# Side-chain replacements in a minibinder for a molybdopterin-binding oxidoreductase

The target is a molybdopterin-binding oxidoreductase from Cyanophyceae.

Target sequence: MTLSVTPKHRKLPTQATGAKIFHWVNIIDPSKYRLVVDGEVNNPLSLSIAEIQALPMTEMIIRHVCVEGWAAIVQWGGVRLQEIVALVKPQNNVKYVYFQSADGYYSSWDIASALHPQTLLAYQKNGETLPKENGAPLRLASPIKLGYKQSKWITQITLVSNLFPLKGYWEDQGYEWFAGL

Starting binder: EEYMKRGKELEKRTVDIMKRSGEFSAEDMREFAEIYDELDDIFEEYKDKMNEKQIKFYKMALNALYRIIVP

Predicted structure:
Amino acid sequence: MTLSVTPKHRKLPTQATGAKIFHWVNIIDPSKYRLVVDGEVNNPLSLSIAEIQALPMTEMIIRHVCVEGWAAIVQWGGVRLQEIVALVKPQNNVKYVYFQSADGYYSSWDIASALHPQTLLAYQKNGETLPKENGAPLRLASPIKLGYKQSKWITQITLVSNLFPLKGYWEDQGYEWFAGL
Amino acid sequence: EEYMKRGKELEKRTVDIMKRSGEFSAEDMREFAEIYDELDDIFEEYKDKMNEKQIKFYKMALNALYRIIVP
Repeated sequence: MTLSVTPKHRKLPTQATGAKIFHWVNIIDPSKYRLVVDGEVNNPLSLSIAEIQALPMTEMIIRHVCVEGWAAIVQWGGVRLQEIVALVKPQNNVKYVYFQSADGYYSSWDIASALHPQTLLAYQKNGETLPKENGAPLRLASPIKLGYKQSKWITQITLVSNLFPLKGYWEDQGYEWFAGL
Repeated sequence: EEYMKRGKELEKRTVDIMKRSGEFSAEDMREFAEIYDELDDIFEEYKDKMNEKQIKFYKMALNALYRIIVP
């Protein structure tokens, strides 16, 4: 049971339109979900949501800035990313963690931030199953990174010693978005 | 191709807001939501005229902005 603190906030204009249904075309079926954790590791894994949920659970409250100056106070529940990283036995030279999402979004973090005790792979929001619109079945939640780095709908985590040429959607897609269309 | 010119302008505006330091303010979040709404309006109006690359541009932009706006 989770004590929920749901702040007042106005409904976001974009949430009232049909556009979000269009951009959510690939709903992840939790019964078929696999999280792939690979890269420069000695024990790569493919984990079901049930296997992730069997690991020690951590709950954490994060304050998110919302449209119109409101704050959403959310209790995220999940497994610390450091628990998953420990299982895959990273090689000593790993410096970066690459995250990929079901819709093609990607981002990367430094290893120190990824291993920070406040970095969760969340599967619960306010004591209930993570909703689809918030990134079900699994997302990053962390108070140490801006929201766009807290990837939703994560399907693959890759540990690397050298950052890929593609560093993150906004870092890379900004100029590619600008140049390629 | 007015919609591609406008889409690229909205891209630039998004990047400019993101380059501001620190956390996104409530005003920044409102600006992101306004950009999202305009991109969505354009996409819904013109998607039948778009080629595959133009559709990819709009879908990715919308999905990336959604991640900023919705916790």

Every structure and effect on binding described here is a computational prediction, not an experimental measurement.

## Step 1: Y36->F

Does the binder's Y36, in helix 2, need its hydroxyl?

Result: The calculation is about neutral. Tyrosine only grazes target K20 and H23, while phenylalanine rests against I21 and W24 in a shifted pose. The added hydrophobic contact brings no net gain, so the starting binder remains the template, the design to beat.

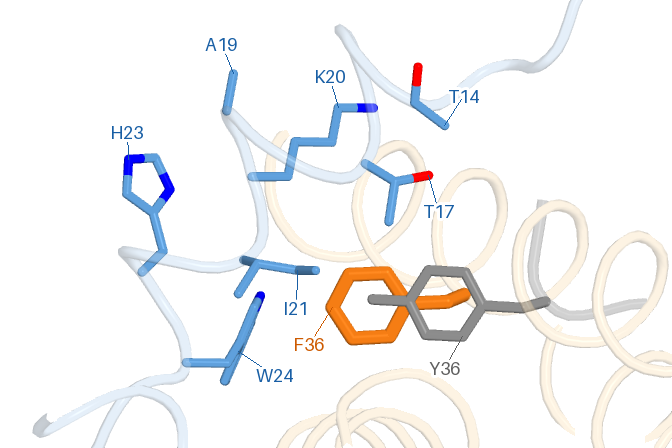
Y36->F near target K20, I21, H23 and W24, with the old side chain gray, the new one orange and target residues blue. Dashes in these pictures mark polar contacts in a single prediction; the text counts only contacts that most of the models share.

## Step 2: K53->Y

What does tyrosine do at binder position 53, in helix 3?

Result: It is disfavored and dropped. The lysine has no lasting partner and the variant cannot be placed reliably, so contacts offer no explanation.

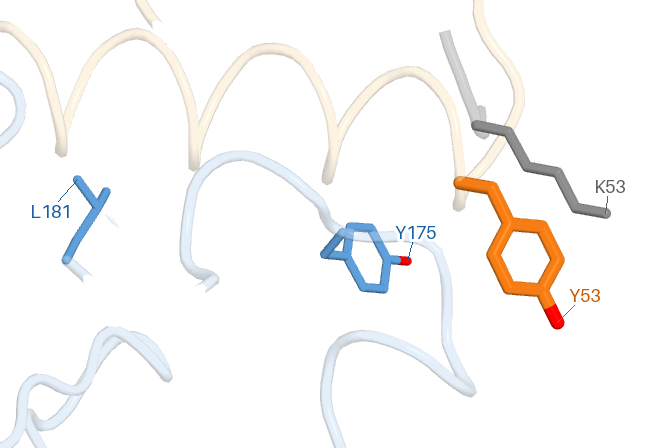
K53->Y with target Y175 and L181.

## Step 3: I69->V/P71->S

Can the binder's C-terminal end take valine and serine?

Result: The calculation strongly disfavors the pair. In the template, I69 brushes target V67, while P71 lies against H64 and makes backbone hydrogen bonds to N134 and R139. The variant's pose is uncertain. Losing proline's rigidity may loosen the tail, but neither replacement is tested alone.

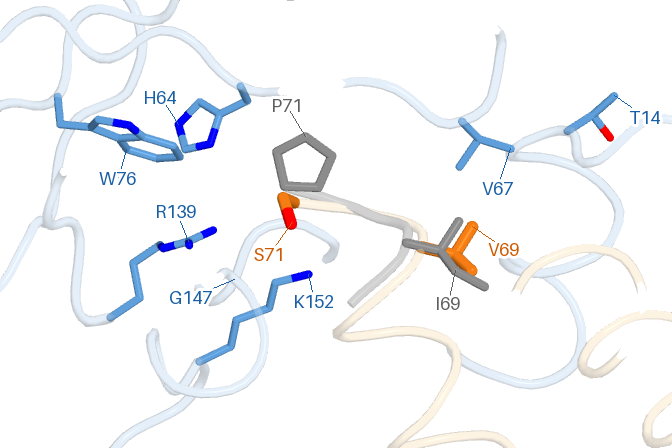
I69->V/P71->S with target H64, V67 and R139.

## Step 4: R67->L

Can leucine stand in for the binder's R67, in helix 3?

Result: Leucine is heavily disfavored. Arginine forms a salt bridge with target D103 and lies against Y105 and W153. Leucine yields no dependable pose, perhaps because it offers the aspartate no polar partner.

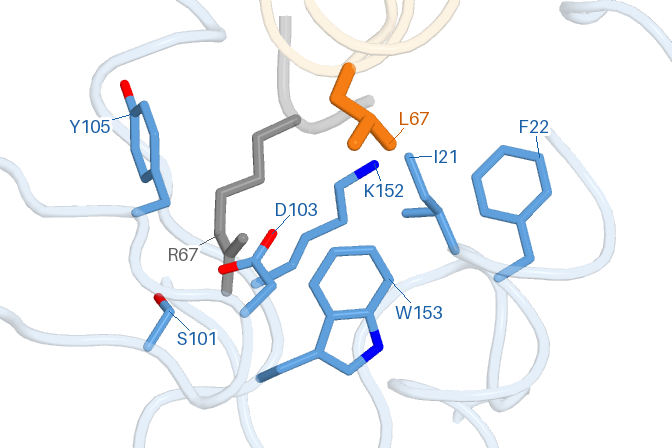
R67->L with target D103, Y105 and W153.

## Step 5: E11->L/K59->Y

What if charged residues in binder helices 1 and 3 become more hydrophobic?

Result: The pair is favored and becomes the template. E11 touches target W177, whereas L11 meets W170. K59 has no stable contact, but Y59 reaches target W24, V25 and D103 and hydrogen-bonds to the W24 backbone. The pose shifts, and binder A61 leaves target W177. Covering more nonpolar surface may help, though the credit cannot be divided.

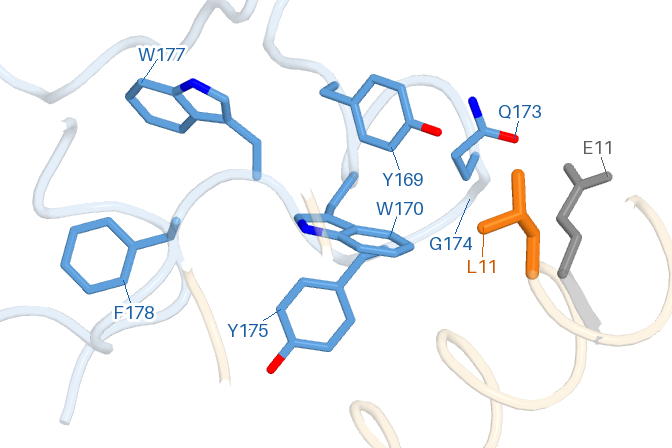
E11->L with target W170 and W177.

## Step 6: P71->I

How does isoleucine fare as the binder's terminal residue?

Result: The calculation has no real preference, so proline stays. Isoleucine keeps the contact with target H64 and the backbone bond to N134, adds W76 and loses the bond to R139. Binder V15 and Y66 also give up some packing, so gains and losses may cancel.

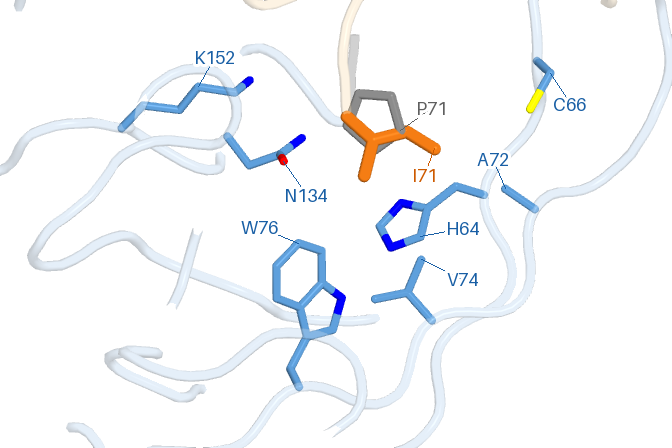
P71->I with target H64, W76 and N134.

## Step 7: A64->G/R67->H

What happens with glycine and histidine a turn apart in binder helix 3?

Result: The calculation favors them, and both join the template. G64 sheds alanine's packing against target Y105, Y169 and W170 but keeps a backbone bond to W170. H67 trades the salt bridge with target D103 for a hydrogen bond, retains Y105 and W153, and adds S151 and K152, bonding to the latter's backbone.

Binder M60 and N63 gain hydrogen bonds to target Y169 and D103, respectively, while binder Y59 and M60 lose some packing. Smaller residues may let the helix settle closer, though their separate contributions are unknown here.

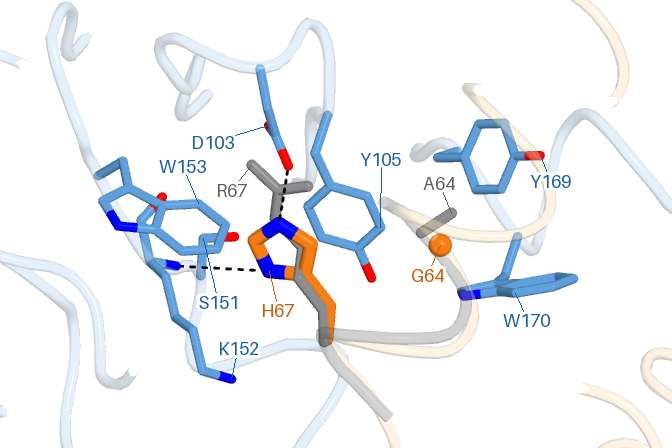
A64->G/R67->H with target D103, Y105, K152 and W170.

## Step 8: K56->Y

What does tyrosine do at binder position 56, in helix 3?

Result: It is strongly favored and carried forward. Lysine has no consistent partner, whereas tyrosine sits against target L3. Its ring plausibly extends the hydrophobic interface, although this contact may not explain so large an effect.

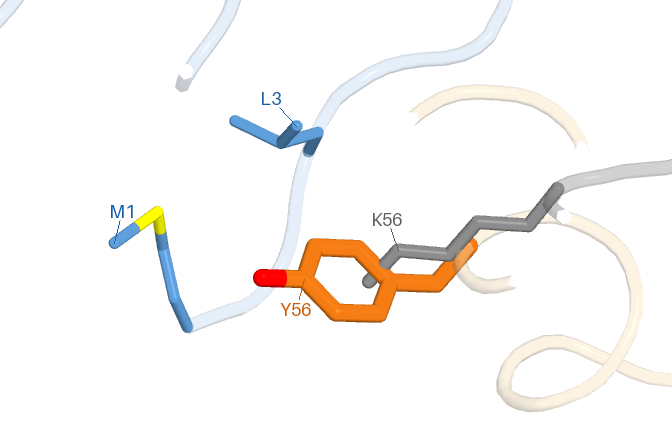
K56->Y with target M1 and L3.

## Step 9: I68->Y

Does an aromatic ring suit binder position 68, late in helix 3?

Result: It is disfavored by a wide margin. Isoleucine nestles against target Y148 and W170, while tyrosine meets G147 and Y148. The pose moves, and despite gains elsewhere, binder M18 loses target Y148 and binder N63 loses its bond to target D103. The ring may be too bulky.

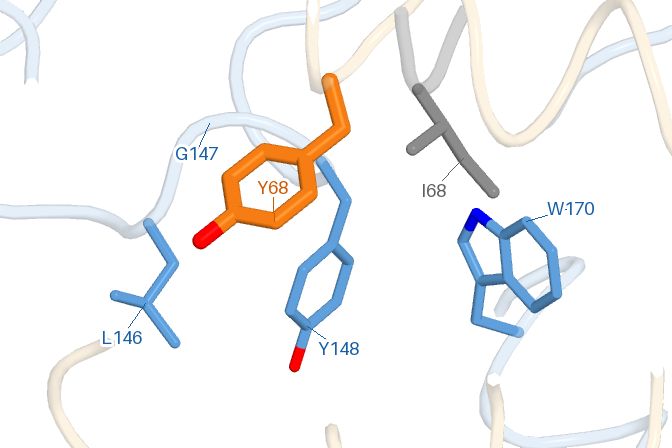
I68->Y with target G147, Y148 and W170.

## Step 10: L11->Q

Can the binder's position 11 be polar but uncharged?

Result: The calculation disfavors glutamine. Leucine contacts target W170 and Q173, while glutamine touches W170 and W177 and hydrogen-bonds to Y169. That bond may not repay the cost of taking an amide out of water.

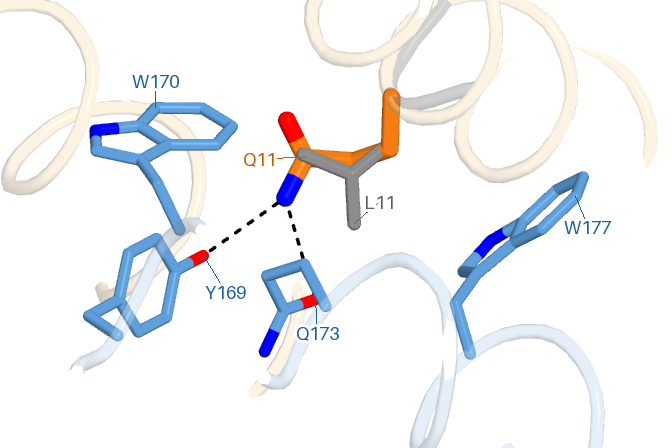
L11->Q, with the old binder laid onto the new pose, near target Y169, W170, Q173 and W177.

## Step 11: K19->E

What does a charge reversal in binder helix 1 do?

Result: It is disfavored, and K19 stays. Lysine lies along target Y175 and hydrogen-bonds to the G174 backbone. Glutamate holds neither contact, probably because it is shorter and cannot donate that bond.

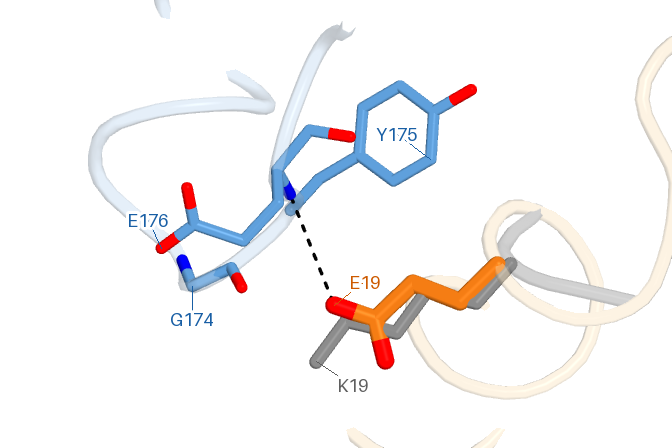
K19->E with target G174 and Y175.

## Step 12: G22->A/N63->D

How does the binder respond to alanine in a loop and aspartate in helix 3?

Result: The combination is strongly disfavored. Position 22 only skims target L146 either way. N63 hydrogen-bonds to target H23 and the D103 backbone. D63 loses both bonds and gains a salt bridge to target R10, but puts negative charge beside D103. The pose shifts, costing binder A61 and H67 hydrogen bonds. Repulsion is a plausible cause, though the loop replacement may contribute.

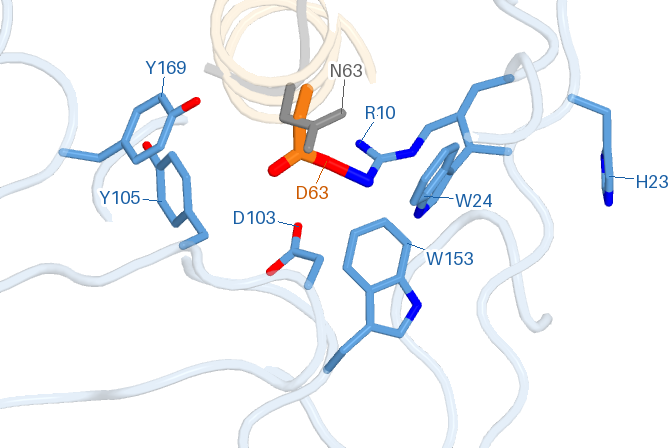
N63->D with target R10, H23 and D103.

## Step 13: A61->Y

What does a larger side chain do at binder position 61, in helix 3?

Result: The calculation heavily disfavors it. Tyrosine keeps alanine's backbone bond to target Y169 and reaches W170. However, binder L11 and V15 lose that tryptophan, and binder F24 loses target L146. The new ring seems to displace existing packing.

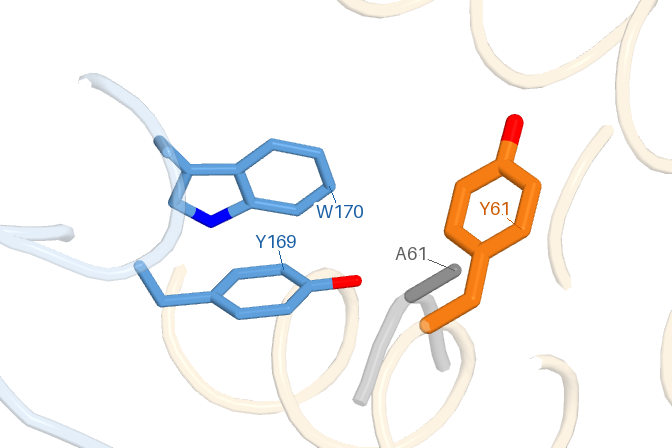
A61->Y with target Y169 and W170.

## Step 14: L11->E/H67->R

What if binder positions 11 and 67 return to their starting residues?

Result: The reversal is strongly disfavored. Glutamate gives up leucine's packing against target W170 and Q173, merely brushing Y169 and Q173. Arginine restores the salt bridge to target D103 but lacks histidine's contacts with S151 and K152, and the pose shifts. This supports keeping L11 and H67 without separating their effects.

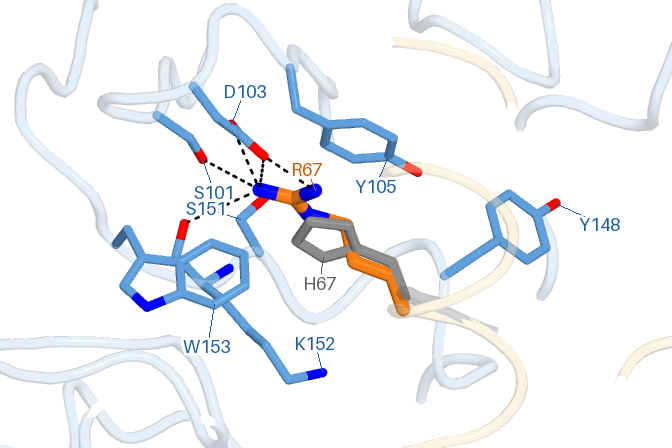
H67->R with target D103, S151, K152 and W153.

## Step 15: M60->Q/V70->E

Do polar side chains suit these sites in the binder's helix 3 and tail?

Result: They are sharply disfavored. Q60 still touches target Y169 but loses methionine's G104 contact and backbone bond to Y169. E70 keeps valine's contacts with target K152, without forming a salt bridge, and loses target T14. Either loss could matter.

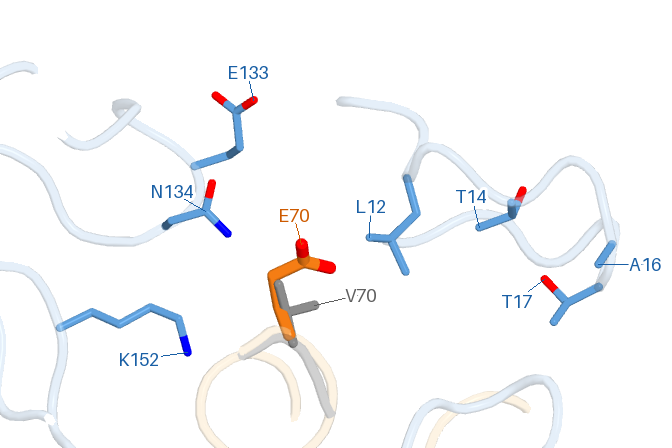
V70->E with target T14 and K152.

## Step 16: E44->K/P71->R

How do positive charges fare in the binder's helix 2 and at its terminus?

Result: The calculation strongly disfavors the pair. E44 forms a salt bridge with target K11, while K44 finds no steady partner. R71 hydrogen-bonds to target H64 but loses proline's contacts with A16 and N134 and sits near the positive R139 and K152. The pose shifts, and mismatched charge at either site may be responsible.

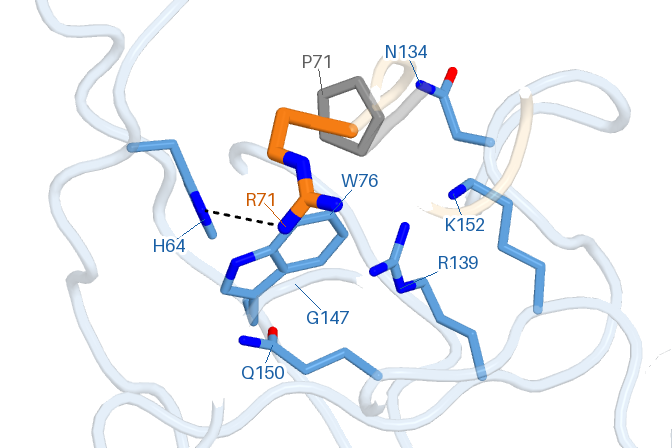
P71->R with target H64, N134, R139 and K152.

## The resulting design

The best design is the template from step 8, carrying E11->L/K56->Y/K59->Y/A64->G/R67->H. It is strongly favored over the start, and its interface is predicted with confidence.

Final binder: EEYMKRGKELLKRTVDIMKRSGEFSAEDMREFAEIYDELDDIFEEYKDKMNEKQIYFYYMALNGLYHIIVP

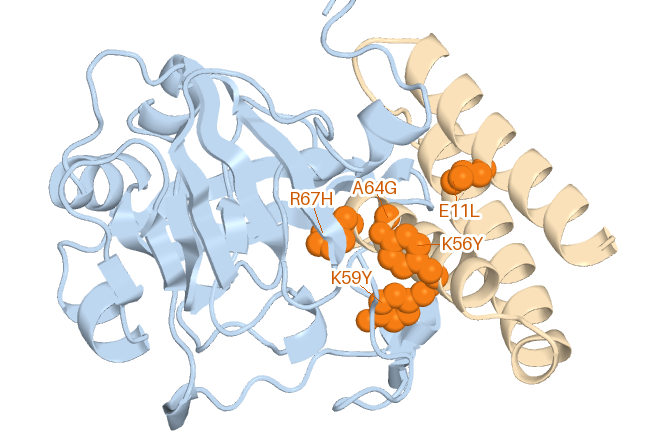
The whole final complex, with the target pale blue, the binder pale orange and side chains that differ from the start as orange spheres.

## What this target wants

The predictions favor aliphatic side chains around target W170 and Y148, supplied by binder L11, V15, M18, L65 and I68. Nearby, they prefer a small residue at binder position 61 and lysine's hydrogen-bond donor at 19. Tyrosine at 56, against target L3, gives the clearest gain from a single replacement.

Around target D103, the favored design uses hydrogen-bonding asparagine and histidine at binder positions 63 and 67. Binder G64 and Y59 are favored only as members of pairs. Binder D40 and E44 supply negative charge for target K11, and the nonpolar V70 and P71 present their backbones to target K152, N134 and R139. Isoleucine serves about as well at 71.

The predictions argue against tyrosine at binder positions 53, 61 or 68, glutamine at 11, glutamate at 19 and leucine at 67. Paired replacements also suggest avoiding polar residues at 60 and 70, negative charge beside target D103, and positive charge near target K11, R139 or K152.